Engineer: What surface of the target does the binder cover?

Analyst: A patch of strands and loops, edged by helices, on a TNase-like domain-containing protein from Lampropedia puyangensis. The structures are computed, and so is every shift in binding we discuss; none is a measurement.

Engineer: The target is: MRNMFLPLALSYISRCLWTAMVAIALVGCQTAAGQSQASRAASGSMSCTIHRISDGDTVRAQCQQGSYRTQVRIRIKAIDAPELRQPYGSASRQALQRLCLRETFTLARQHERDQYGRSLLDLQCKQQDVATFMVEAGLAWAYRATAGDYPHLVAAEARAKRSGKGLWGQANPTPPWAWRHRQ

The starting minibinder, 67 residues with two helices, is: EFSKEEEIEMEEDKLEDKLYDFIRKKFKKEFKKRGISKEKQRRILNDFYVNVFSPLWMEYVKERRAQ

Folding the sequences together gives this model.
């Protein structure tokens, strides 16, 4: 009457249900998300609020459109901030936090992302261009790969360097691309 | 110097990034096998992140913090 094998059978069924749920989620995501995104992507926008600052060029926002809710990782275009544990990394993060925490913006559901899933944005907070603010304060470099497309950031960097602002107060500041290579 | 709460948030961010990167790599292997165009790969990954991964991650963090 009392079978000791029932717990083992439930464990096996639970493992089978997990694998089936993963498979259904992958198929259902593509089918439902593909159809839903295709019908709504061209017209759909989300209302986003910045709720976390990860470092001096990366923030996280909670976004919603009706009952739909998601989180996005945002990489601010055209700048390269000190790594979080690099000199000025904490200062850059804190300055970005003062500027952007709880700020709101609108984001299309289809938008540019890098290969790591980060949303690539020209972000404004408190009616200020964030990239310009960070570079002028000596809290980020103008990003070398896009410097030709952002000559105002190159000029802002030069001004910050001449004035010894922020990280430029250091004798030989290590840029974040060199810091990453040494680590 | 980071507060205790900031260190917890940093660890959560690291875990989220690792989990997504692991899943993204699995998708890329399937895309390569099936010859999926770069544009279609981007749309599939965008839809997955926005519709599935991020909402589930937000629920996980909310439940974890409620304990």
């Amino acid at each position: 009457m009392r079978n000791m094998f029932l717990p083992l059978a439930l464990s096996y069924i639970s493992r089978c249900l997990w694998t089936a749920m993963v498979a259904i989620a992958l198929v259902g995501c593509q089918t439902a998300a593909g159809q839903s995104q295709a019908s709504r992507a061209a017209s759909g926008s989300m209302s986003c609020t910045i709720h976390r600052i990860s470092d001096g060029d990366t923030v996280r926002a909670q976004c919603q459109q009706g009952s739909y809710r998601t989180q996005v990782r945002i990489r601010i275009k055209a700048i390269d901030a000190p790594e979080l544990r690099q000199p000025y990394g904490s200062a850059s993060r804190q300055a970005l936090q003062r500027l952007c925490l709880r700020e709101t913006f609108t984001l299309a559901r289809q938008h540019e992302r890098d290969q790591y899933g980060r949303s690539l944005l020209d972000l404004q907070c408190k009616q200020q261009d964030v990239a310009t603010f960070m570079v002028e304060a000596g809290l980020a470099w103008a990003y070398r790969a896009t410097a030709g497309d952002y000559p105002h950031l190159v000029a802002a960097e030069a001004r910050a360097k001449r004035s010894g602002k922020g990280l430029w107060g250091q004798a030989n500041p290590t840029p974040p691309w060199a810091w990453r290579h040494r680590q | 110097e980071f507060s205790k709460e900031e260190e917890i948030e940093m660890e959560e961010d690291k875990l989220e990034d690792k989990l997504y990167d692991f899943i993204r790599k699995k998708f890329k292997k399937e895309f390569k096998k099936r010859g999926i165009s770069k544009e279609k790969q981007r749309r599939i990954l965008n839809d997955f992140y926005v519709n599935v991964f991020s909402p589930l991650w937000m629920e996980y963090v909310k439940e974890r913090r409620a304990q």

What do Asp13→Arg in its first helix and Phe48→Leu in its second do?

Analyst: The starting binder has no reliable placement on the target, so neither old residue has a known partner. The pair is predicted to impair binding. The placement stays uncertain, leaving no contacts to explain why.

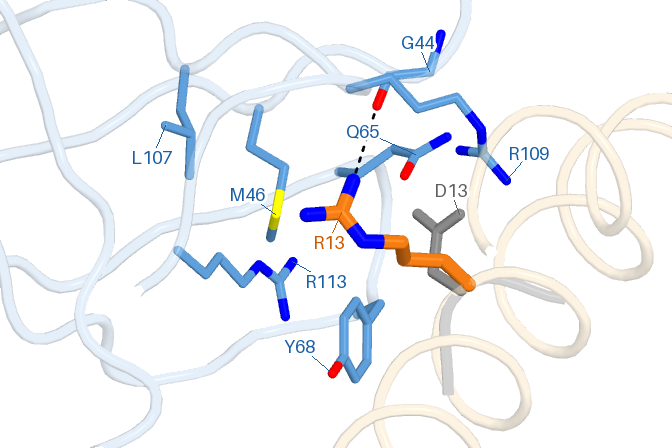
Asp13→Arg, superposed near target Tyr68, Arg109 and Arg113, with the old side chain gray, the new one orange and target residues blue. Only one of the repeated predictions is pictured each time, with dashes for its possible hydrogen bonds; the discussion ignores those that don't recur across predictions.

Engineer: And Phe48→Ile alone?

Analyst: It swaps a ring with no assigned contacts for a branched side chain. Predicted binding is essentially unchanged, and the binder still finds no definite seat.

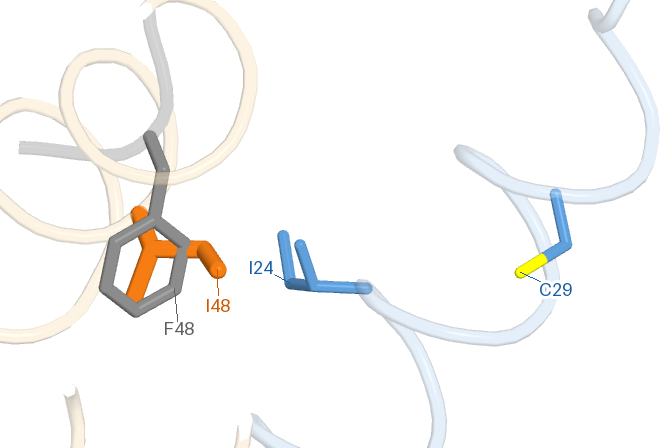
Phe48→Ile, with target Ile24 and Cys29.

Engineer: What about reversing a charge in the second helix, Arg42→Glu?

Analyst: Arg42 has no dependable partner either. The reversal makes little difference to predicted binding, and the position of Glu42 against the target is just as unclear.

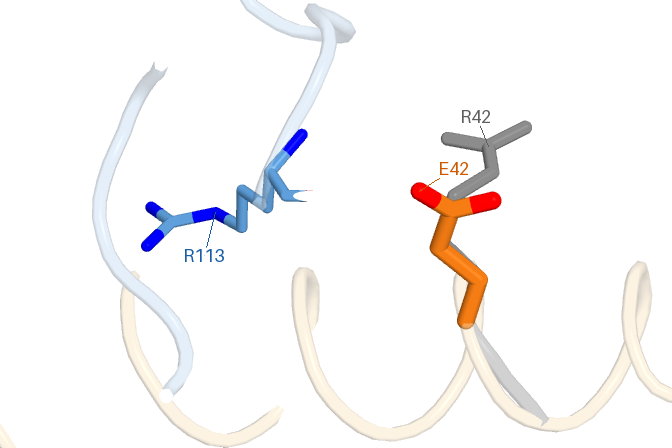
Arg42→Glu, superposed near target Arg113.

Engineer: Suppose we take Lys28→Asn with Arg65→Asn?

Analyst: That removes a positive charge from each helix, neither with known contacts. Binding is predicted to stay about level, and the docking remains unresolved.

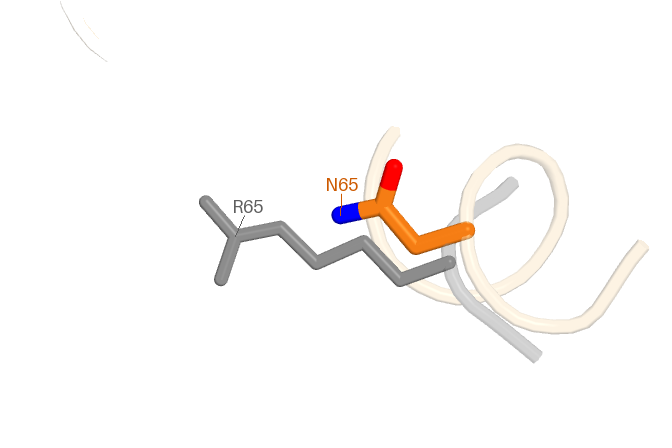
Arg65→Asn in superposition, with no target residue near enough to draw.

Engineer: How about Glu6→Gln and Glu9→Lys?

Analyst: Both acids sit early in the first helix, without established partners. Together the changes are predicted to impair binding. No trustworthy contacts emerge, though a more positive binder may suit this arginine-rich target poorly.

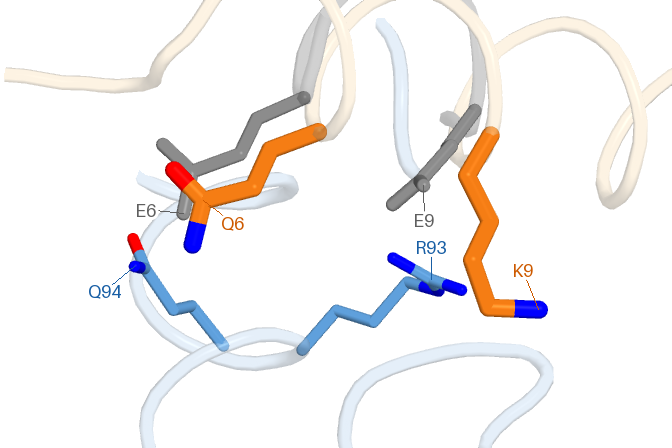
Glu6→Gln and Glu9→Lys, superposed near target Arg93 and Gln94.

Engineer: And Glu6→Tyr with Met58→Glu?

Analyst: These lie on different helices, again with no defined contacts. This design is predicted to improve binding greatly, and it becomes the current lead. The binder now settles into place. Tyr6 hydrogen-bonds to the backbone of target Ser54 and rests against target Leu84 and Arg93. Glu58 lies against target Gln71 and hydrogen-bonds to its backbone. Each helix plausibly gains an anchor, but the credit cannot be divided.

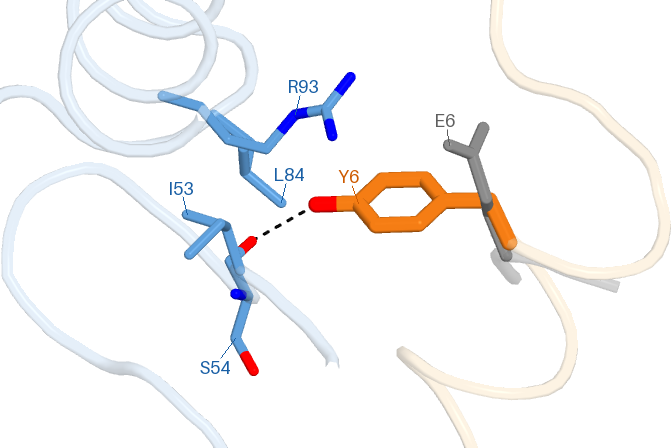
Glu6→Tyr, with target Ser54, Leu84 and Arg93.

Engineer: From that lead, what does Glu58→Asp do?

Analyst: It keeps the charge but shortens the side chain that bonds to target Gln71. The prediction is that it impairs binding severely. Asp58 only grazes Gln71 and the hydrogen bond is gone, which suggests that reach matters here.

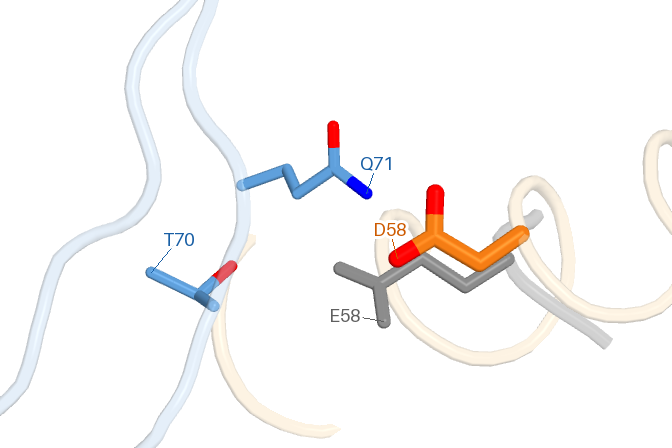
Glu58→Asp, with target Thr70 and Gln71.

Engineer: What about Ile44→Val and Tyr49→Phe in the second helix?

Analyst: Ile44 has no lasting target contact, while Tyr49 leans on target Arg113 and Gly117. Modest as they look, the changes are predicted to impair binding greatly. The binder loses its defined placement. The missing hydroxyl or weaker internal packing could be responsible, and this pair cannot tell us which.

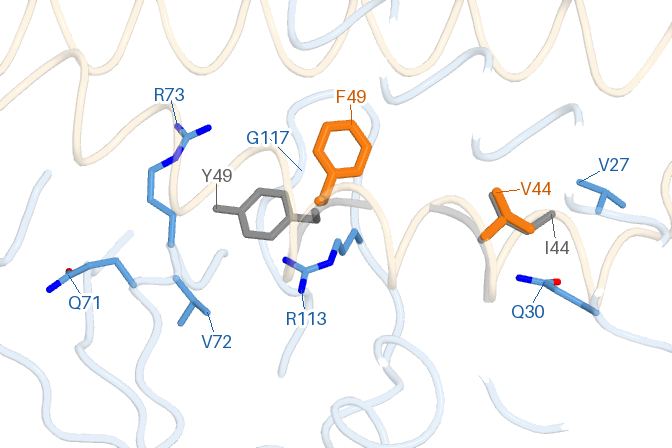
Ile44→Val and Tyr49→Phe, superposed near target Val72, Arg113 and Gly117.

Engineer: And Asp13→Pro?

Analyst: In the current lead, Asp13 forms salt bridges with target Arg52 and Arg60. Proline is predicted to impair binding sharply, and no reliable docking remains. It removes the charge and may also distort the helix.

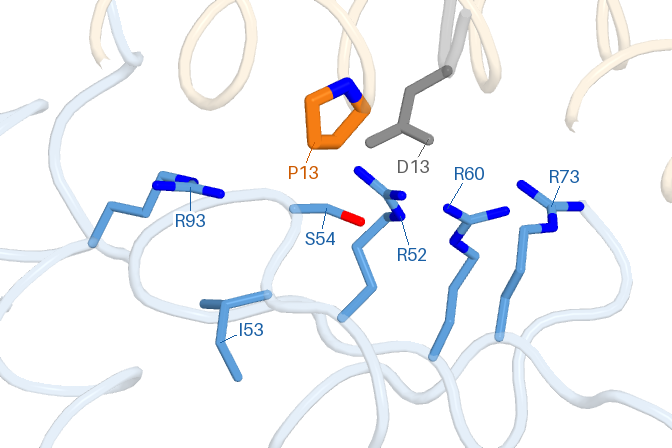
Asp13→Pro, with target Arg52, Ser54 and Arg60.

Engineer: What happens with Phe53→Leu?

Analyst: Phe53, in the second helix, makes no consistent contact with the target. The smaller residue is predicted to impair binding heavily, and the placement becomes uncertain. Interface contacts don't explain this; the ring may support the binder's own fold.

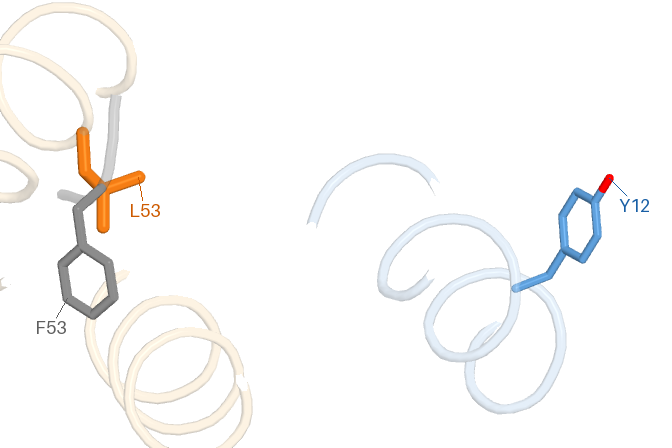
Phe53→Leu, with target Tyr12.

Engineer: And Asp21→Pro, in the first helix?

Analyst: Asp21 sits against target Tyr116. This change is predicted to improve binding, so it joins the current lead. Pro21 touches the same tyrosine. A nonpolar ring may suit that aromatic neighbour better than a carboxylate does, though the contacts alone don't settle it.

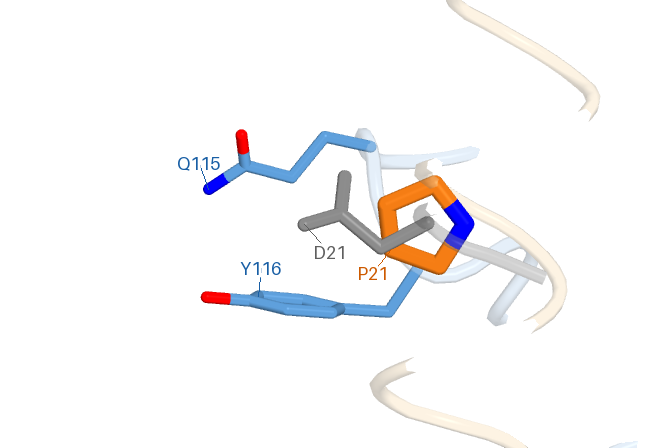
Asp21→Pro, with target Gln115 and Tyr116.

Engineer: How do Phe2→Asn and Leu56→Phe fare?

Analyst: Phe2, in the binder's opening loop, touches target Leu84, and Leu56 meets target Tyr12, Arg15 and Cys16. Predicted binding hardly moves, so the lead stands. Asn2 has no steady partner, and Phe56 meets target Ile13 as the binder shifts. Binder Arg34 gains contact with target Leu26, while other contacts go, including a salt bridge from binder Glu7 to target Arg85. Gains and losses may cancel.

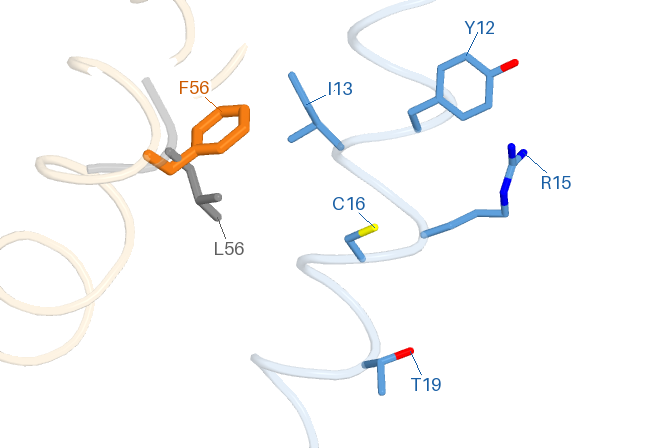
Leu56→Phe, with target Tyr12, Ile13, Arg15 and Cys16.

Engineer: What about Glu9→Asn, Phe22→Trp and Glu63→Tyr together?

Analyst: Glu9 forms a salt bridge with target Arg52, Phe22 rests on target Leu17, and Glu63 brushes target Leu8. The combination is predicted to impair binding greatly. Asn9 keeps only a hydrogen bond and packing with Arg52, Trp22 skims target Trp18, and Tyr63 holds nothing. The binder shifts, losing nonpolar contacts with target Ile13, Cys16 and Ala20. The lost charge pair is a plausible cause, but it isn't isolated.

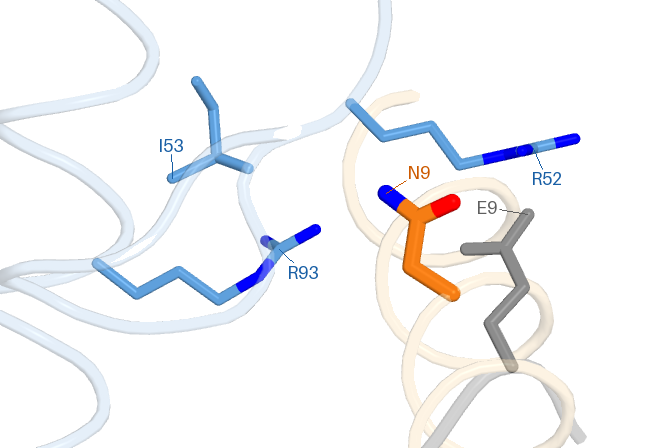
Glu9→Asn, with target Arg52, Ile53 and Arg93.

Engineer: And Leu15→Asn, Arg24→Tyr and Val50→Ile?

Analyst: Leu15 has no regular partner, and Arg24 lies against target Gln115. Val50 touches target Tyr68 and Thr70, with a backbone hydrogen bond to Tyr68. The three are predicted to improve binding, and all enter the current lead. Asn15 stays clear of the target, Tyr24 keeps the Gln115 contact, and Ile50 retains the backbone bond while now packing against target Met46.

The binder also shifts. Its Arg43 and Asn46 gain hydrogen bonds to target Gln110 and Arg109, respectively, and its Tyr49 reaches target Val72, while contacts with target Ile13, Cys16 and Arg85 go. A better seated second helix may explain the gain, though no single change can claim it.

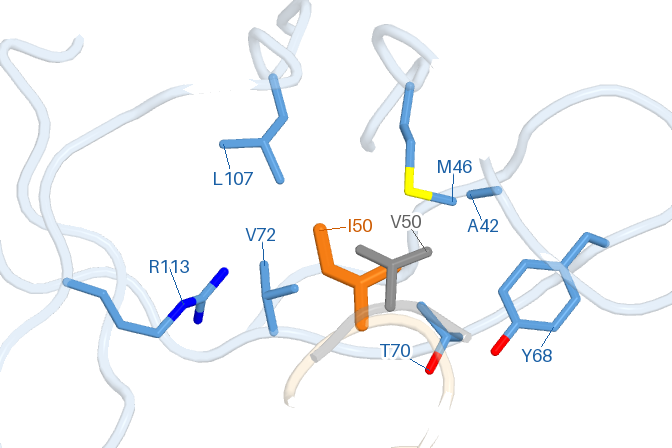
Val50→Ile, with target Met46, Tyr68 and Thr70.

Engineer: What do Asp17→Glu, Trp57→Val and Glu58→His do?

Analyst: Asp17 pairs with target Arg73 and touches target Tyr116, Trp57 rests on target Phe5, and Glu58 bonds to target Gln71. This set is predicted to impair binding severely. Glu17 keeps the salt bridge but not the Tyr116 contact, and Val57 and His58 lose their partners. As the binder moves, its Tyr6 leaves its site for target Arg52. Losing both anchors probably costs much, consistent with Glu58→Asp, but the blame is not separable.

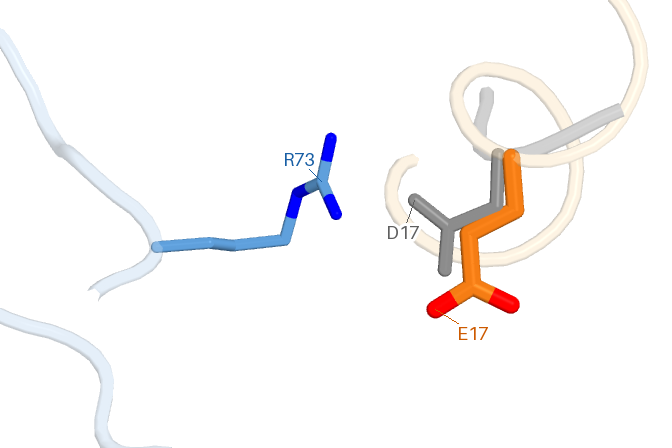
Asp17→Glu, superposed near target Arg73.

Engineer: So which design is best overall?

Analyst: The one carrying Glu6→Tyr, Leu15→Asn, Asp21→Pro, Arg24→Tyr, Val50→Ile and Met58→Glu. It is predicted to improve binding greatly over the start, with a confidently modelled interface.

Its sequence is: EFSKEYEIEMEEDKNEDKLYPFIYKKFKKEFKKRGISKEKQRRILNDFYINVFSPLWEEYVKERRAQ

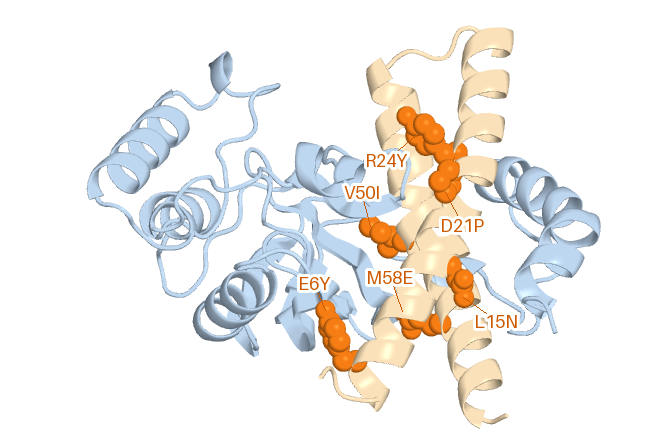
The final complex, with the target pale blue, the binder pale orange and the changed side chains as orange spheres.

Engineer: What does this target want from a binder?

Analyst: The predictions favor an acidic stripe on the first helix, with Glu9, Asp13, Glu16 and Asp17 facing target Arg52, Arg60 and Arg73. Rings flank it: binder Tyr6 at target Ser54, Leu84 and Arg93, and binder Tyr20, Pro21 and Tyr24 along the target's Gln115–Tyr116 loop.

On the second helix, they favor a long acid at 58 to reach target Gln71. The best design also has polar Asn46 and acidic Asp47 near target Arg109, and uses Tyr49, Ile50 and Trp57 for packing, although their individual contributions are unresolved.

They argue against stripping charge from the stripe, shortening Glu58, shrinking Phe53, or trimming Ile44 and Tyr49 together. Proline depends on position: it is favored at binder position 21, but best avoided at 13, where an acid meets the target's arginines.